# Tuning a minibinder against a Methanobrevibacter DUF3194 protein

Our target is a DUF3194 domain-containing protein from Methanobrevibacter, possibly just one domain of it. The site is an acidic stretch of sheet with an exposed strand edge, flanked by helices and loops.

Here is the target: MKKLKNLSQEDLDDISEYFSSIVNDSILYNIPSKEISDLDVKIEVSYENGKLDVDIDVDIELDEFSDAKDEFLEIAISEAYSKLDILIDSNYRE

And here is our starting binder, 94 residues long: GELTRTVEVTWDNGGLPLEYLIKKWKKLKGKTREEIKEVWKNEFDYPIPVFFDENGNVIEDEEEYIKKLEEYLKEREERRKERRERRKKRRRKR

Predicted starting complex, target first:
């Protein structure tokens, strides 16, 4: 796997906005919107010494009648990270 | 040095007007939890706050529903304010 490019602040902004979008899309794909009463997502991206670190914290409240399980959110987050990895490998490596 | 970026997203699925919520409650009042789940599954596109009496039926008194609904919405808004304030404080440390 090739080394990360020397990333700028603009690159981090672009990466974080992309990840925010795919996290949202992945959650709604795995958990129907009518089952979600409230959703709060925090994404932190940091870059130091050639390493990119992407953290996520999700707070979700489900409707009382939802059959959604905790693993559905875990699957959604995992899918989002997989898509992020593809973006990074395609556009941000040397 | 180190570059960082934080993104926080709140998705509000509960911004429905009070008249809409009362209208939906009127279709559900007097029903049991099991009856509501079927109606909600088949006929609703959004989460609906539901409150039950001691017998496990949706409360039938409109004044009581409105009071409980107003308390529910206030509590949810307070949780959202708390999350937004926490996020602003972290961004200022950047």
């Amino acid at each position: 796997m090739k080394k990360l490019k020397n990333l700028s602040q603009e690159d981090l902004d672009d990466i974080s906005e992309y990840f925010s979008s795919i996290v949202n899309d992945s959650i709604l794909y795995n958990i129907p919107s009518k089952e979600i009463s409230d959703l709060d997502v925090k994404i932190e991206v940091s870059y130091e010494n050639g390493k990119l670190d992407v953290d996520i914290d999700v707070d979700i409240e489900l409707d009382e009648f939802s059959d959604a399980k905790d693993e559905f959110l875990e699957i959604a987050i995992s899918e989002a990270y997989s898509k992020l990895d593809i973006l990074i490998d395609s556009n941000y490596r040397e | 040095g180190e570059l960082t970026r934080t993104v926080e997203v709140t998705w509000d699925n509960g911004g429905l007007p009070l008249e809409y919520l009362i209208k939906k409650w009127k279709k559900l009042k007097g029903k049991t939890r099991e009856e509501i789940k079927e109606v909600w599954k088949n006929e609703f596109d959004y989460p609906i706050p539901v409150f039950f009496d001691e017998n496990g039926n949706v409360i039938e008194d409109e004044e009581e529903y409105i009071k409980k609904l107003e308390e529910y919405l206030k509590e949810r808004e307070e949780r959202r304010k708390e999350r937004r304030e926490r996020r602003k404080k972290r961004r200022r440390k950047r």

Structures and binding changes alike are computed for each variant, not measured. We compare each design with the template, the best design so far. Replacements are always in the binder.

## 1. L3P+Y46Q

When L3P+Y46Q is modeled, the complex is destabilized. In the template, the binder's first strand uses L3 to pair with target Y47, while loop residue Y46 grazes target K34. Proline lacks a backbone NH and may disrupt that pairing, but the variant cannot be placed reliably, and either replacement could be responsible.

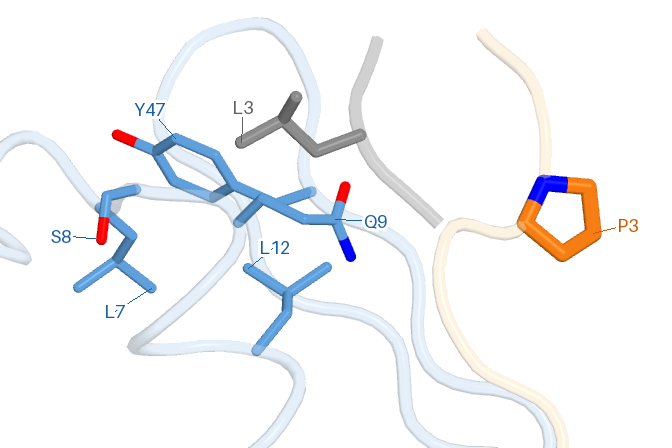
L3P overlaid on the template's pose near target S8, L12 and Y47, with the old side chain gray, the new orange and target residues blue. Here and below, any dashes link polar atoms that lie close in one sampled model; the text counts only contacts that most of the models share.

## 2. R5Y+K37L

With R5Y+K37L, predicted binding weakens. Binder R5 forms salt bridges with target D13 and E17, and binder K37 with target D67. Removing both charges plausibly costs attraction, though we have no trustworthy structure to check.

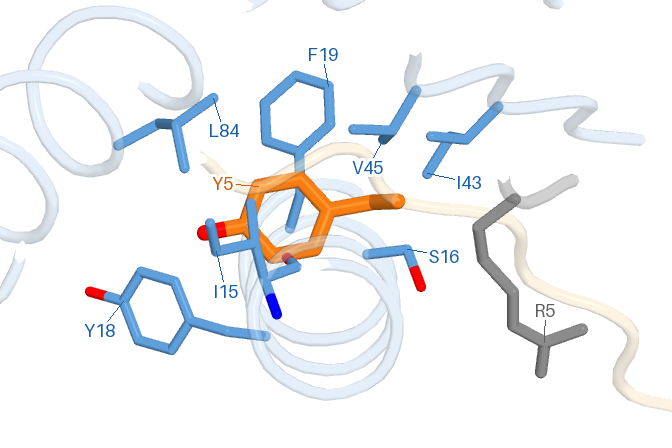
R5Y overlaid on the template's pose near target S16, I43 and V45.

## 3. I36A

I36A is predicted to bind far more tightly than the template. In the binder's second helix, alanine touches target F65 just as isoleucine does. Binder W40 and I48 gain backbone hydrogen bonds to target K34 and D63, and binder V50 reaches target E64, although a salt bridge to target E17 goes. The smaller side chain may let this region settle closer. This becomes our template.

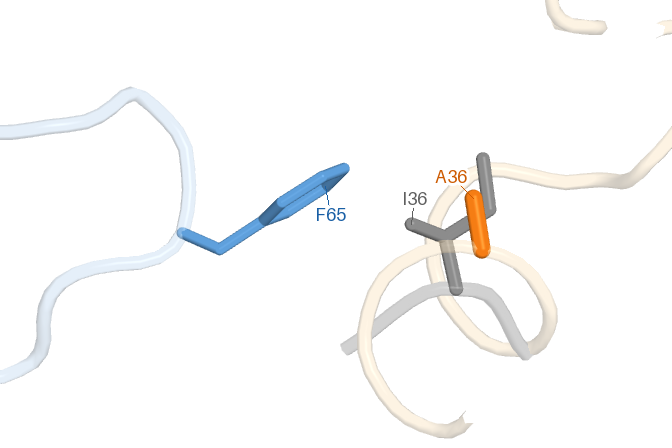
I36A beside target F65.

## 4. Y46W

The Y46W replacement spares predicted affinity. Either ring only brushes target K34 from the binder's loop, so the extra bulk seems to find nothing to hold. We keep tyrosine.

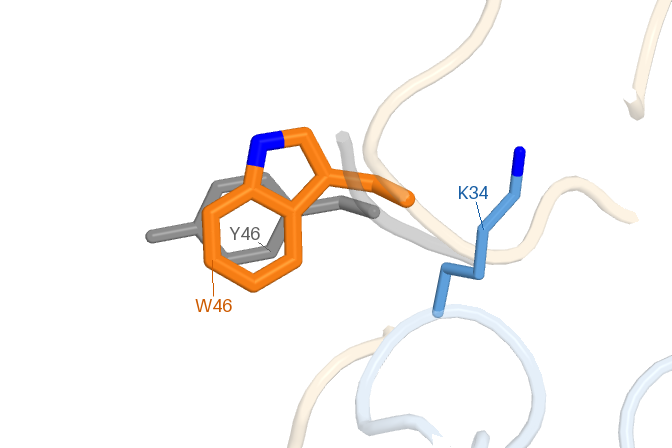
Y46W beside target K34.

## 5. P47I

Under P47I, predicted binding is far worse. The loop proline nestles against target K34, I36, S37 and D63; isoleucine keeps only S37 and D63. Next door, binder I48 loses its hydrogen bond to target D63. Proline's rigid ring probably shapes the loop to fit.

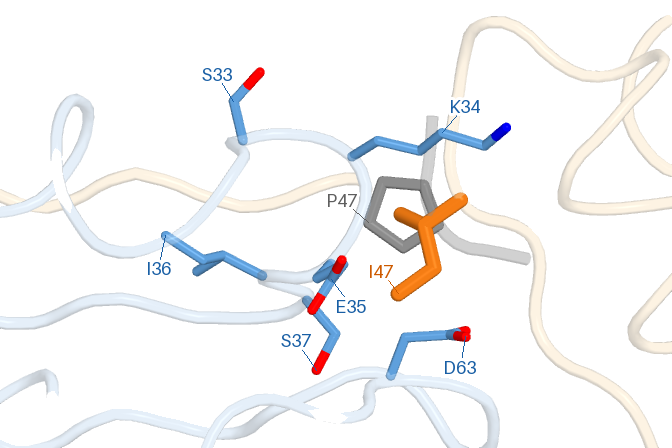
P47I among target K34, I36, S37 and D63.

## 6. W40R+R84K

If we apply W40R+R84K, binding is expected to fall sharply. The tryptophan lies across target K34, E35, D63 and F65. Arginine forms a salt bridge with target D63 but covers less of the patch, while binder K84 drops a bridge to target D40. Charge seems a poor substitute for the broad ring, though both replacements may contribute.

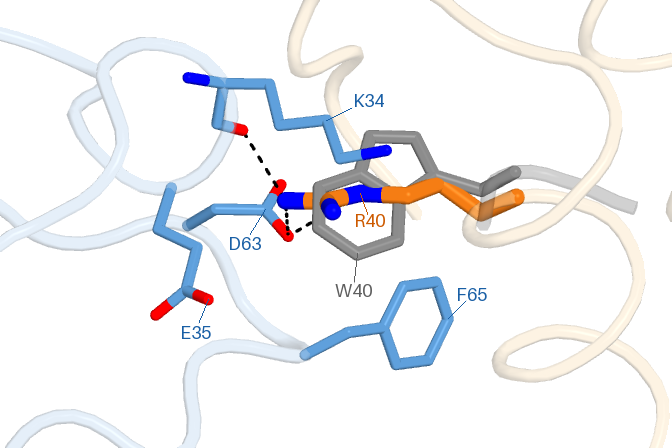
W40R among target K34, E35, D63 and F65.

## 7. L3A+R92K+K93R

When L3A+R92K+K93R is modeled, the complex is essentially unaffected. Alanine gives up leucine's packing against target S8, L12 and Y47 but preserves the backbone pairing, which may matter more here. Neither new tail residue holds a steady contact. The template stays.

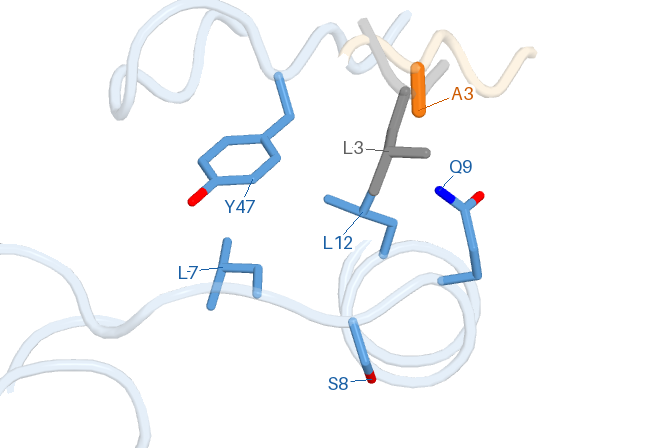
L3A near target S8, L12 and Y47.

## 8. W11Q+K24L+R94F

With W11Q+K24L+R94F, predicted binding holds steady. Glutamine keeps the backbone bond to target L39 but loses tryptophan's largely hydrophobic contacts, and binder position 24 remains off the interface. The terminal phenylalanine trades target Y81 for a patch including target L52, V54, L84 and I88. Gains and losses may cancel, and we carry nothing forward.

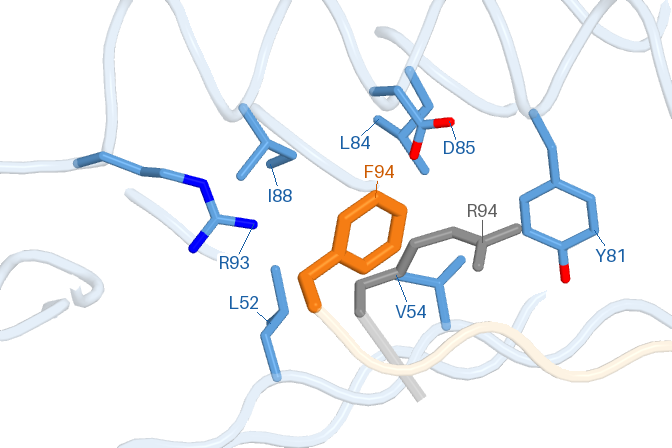
R94F among target L52, V54, Y81, L84 and I88.

## 9. V9Y+I48R+K93L

V9Y+I48R+K93L is predicted to bind more loosely than the template. Tyrosine adds contact with target V41, arginine retains the backbone bond to target D63, and leucine finds no lasting partner. However, binder V50 and F52 both lose target E64. That suggests a disturbed loop, though we cannot single out a replacement.

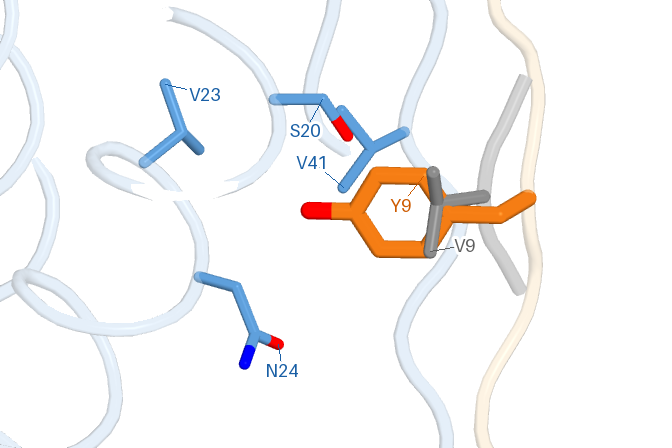
V9Y near target S20, V23, N24 and V41.

## 10. V7L+R87H

The V7L+R87H pair leaves predicted affinity about level. On the binder's strand, leucine touches target E17 instead of S16. In its third helix, histidine exchanges salt bridges to target D40, D57 and D59 for hydrogen bonds to D40 and D57. Binder R86 picks up target D59, perhaps compensating. The template stands.

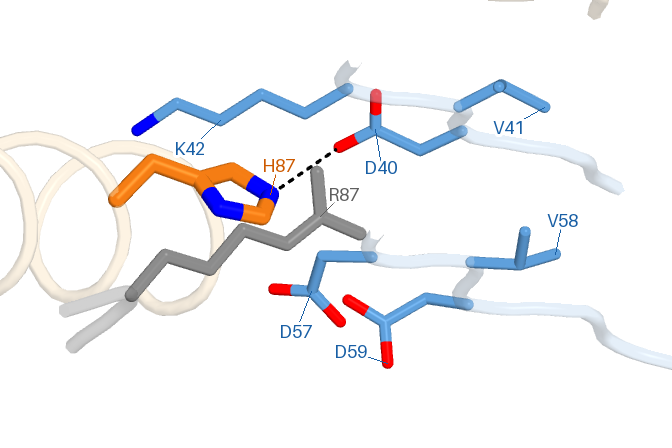
R87H near target D40, K42, D57 and D59.

## 11. V9I+R33E+R92K

Under V9I+R33E+R92K, predicted binding is better. Isoleucine keeps valine's backbone pairing and adds side-chain contact with target S20 and V41. Yet glutamate replaces a salt bridge to target E64 with a like-charge encounter, and lysine loses target Y81. Elsewhere, binder R76 gains a bridge to target D38. These mixed contacts do not identify a cause, but all three replacements enter the template.

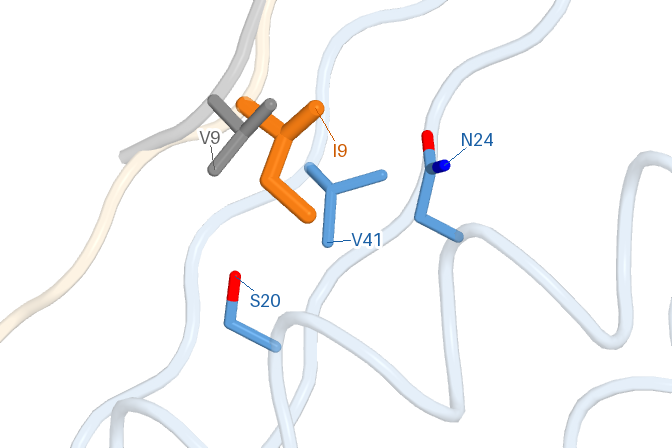
V9I near target S20, N24 and V41.

## 12. W11L+E33R

If we apply W11L+E33R, binding is expected to go up. Leucine gives up tryptophan's contacts with target N24 and L28 but still meets the hydrophobic I36 and L39. Arginine restores the salt bridge to target E64. Relieving that repulsion plausibly helps, and leucine may too. We carry both forward.

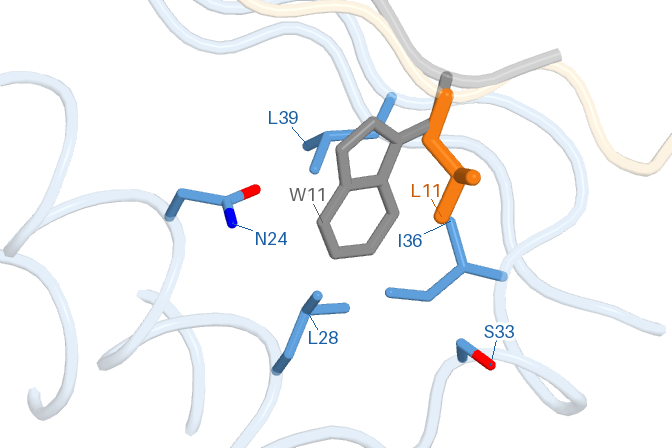
W11L among target N24, L28, I36 and L39.

## 13. T4N+T10L

When T4N+T10L is modeled, the complex is about as stable as before. Asparagine loses target S46 but keeps the backbone bond to target Q9, while leucine leans more fully on target D40. These look like minor trades along the strand, and we keep neither.

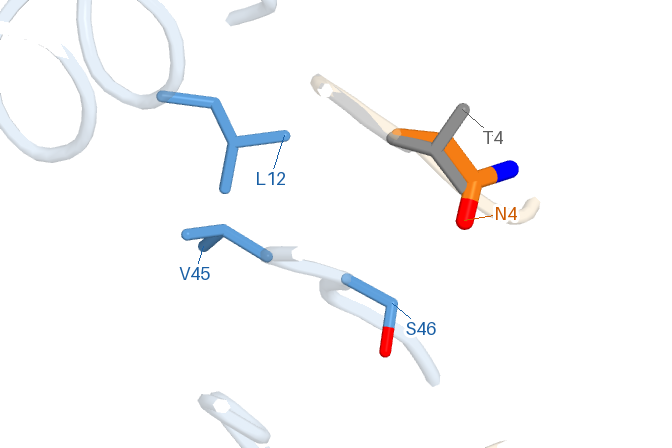
T4N near target L12, V45 and S46.

## 14. E2D

With E2D, predicted binding hardly moves. Either acid sits against target E48, so shortening the side chain presumably leaves the repulsion in place. The template is unchanged.

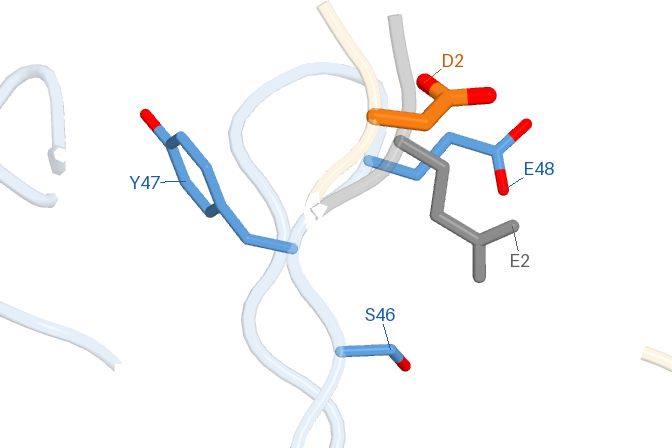
E2D near target S46, Y47 and E48.

## 15. I9V

I9V is expected to bind on par with the template. Valine loses side-chain contact with target S20, N24 and V41, yet the backbone pairing survives. So isoleucine's extra reach appears dispensable here, which cautions against crediting it alone for design 11. The template retains isoleucine.

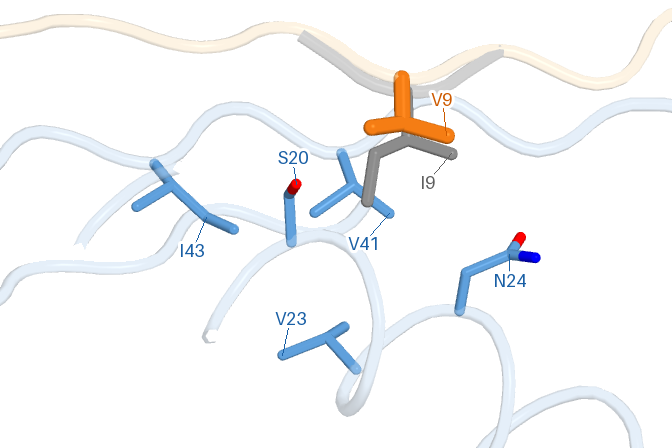
I9V near target S20, N24 and V41.

## 16. W40Y+K41N

The W40Y+K41N pair compromises predicted affinity. Both positions keep their backbone bonds to target K34. Tyrosine adds hydrogen bonds to target K34 and D63 but loses E35, and the binder's loops shed contacts with target S37 and D63. As in design 6, tryptophan's larger surface may fit better, though again it is not replaced alone.

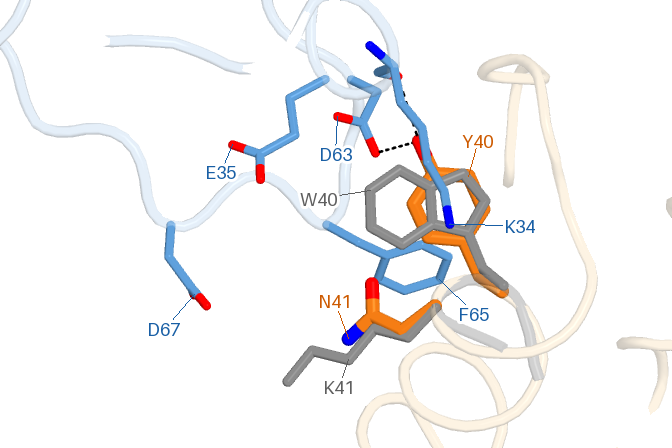
W40Y+K41N near target K34, E35, D63 and F65.

## 17. L11Q+R79I+R83K

Under L11Q+R79I+R83K, predicted binding is far worse. Glutamine loses hydrophobic contact with target I36 and L39. Isoleucine removes the salt bridge to target E61, and lysine, although positive, sustains none of arginine's bridges to target D38, D40 and D59. Glutamine is tolerated in design 8, so the lost bridges are suspects, though that design's new tail contacts could mask a cost.

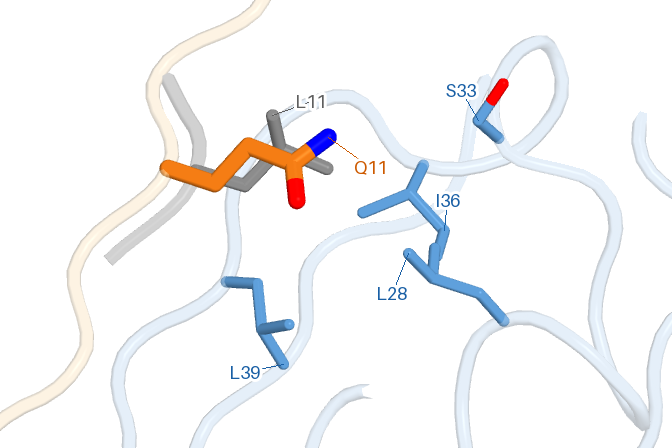
L11Q near target L28, I36 and L39.

## What this target wants

Our best design is number 12, predicted to bind far better than the start. It carries V9I+W11L+I36A+R92K, with arginine back at position 33.

Here is its sequence: GELTRTVEITLDNGGLPLEYLIKKWKKLKGKTREEAKEVWKNEFDYPIPVFFDENGNVIEDEEEYIKKLEEYLKEREERRKERRERRKKRRKKR

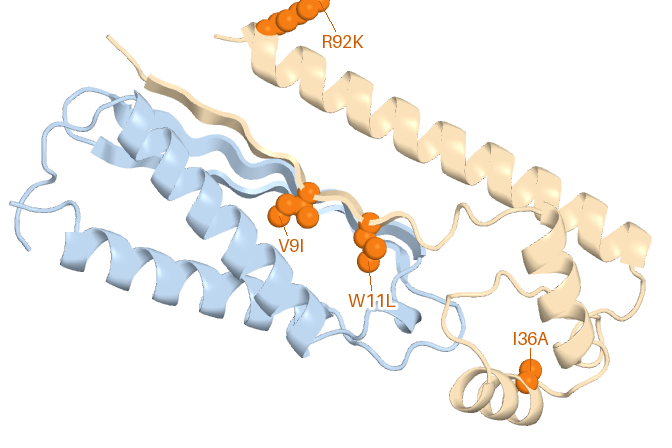
The final complex, with the target pale blue, the binder pale orange and side chains that differ from the start as orange spheres.

So what do the predictions favor? First, a binder strand whose backbone pairs with the target's edge from L39 to Y47. Binder positions 3, 7 and 9 accept some variation among aliphatic side chains, and leucine suits position 11.

Second, they favor a close fit around target K34, D63 and F65. The clearest evidence supports a small alanine at binder position 36 and proline at 47. Combined replacements also support keeping binder W40.

Third, they favor positive side chains facing the target's acids: binder R5, R33 and K37, and third-helix arginines, including R79 and R83.

The predictions argue against bulk at binder position 36 and isoleucine at 47. More tentatively, they discourage proline in the pairing strand, a smaller surface at binder position 40, and removing several salt bridges at once.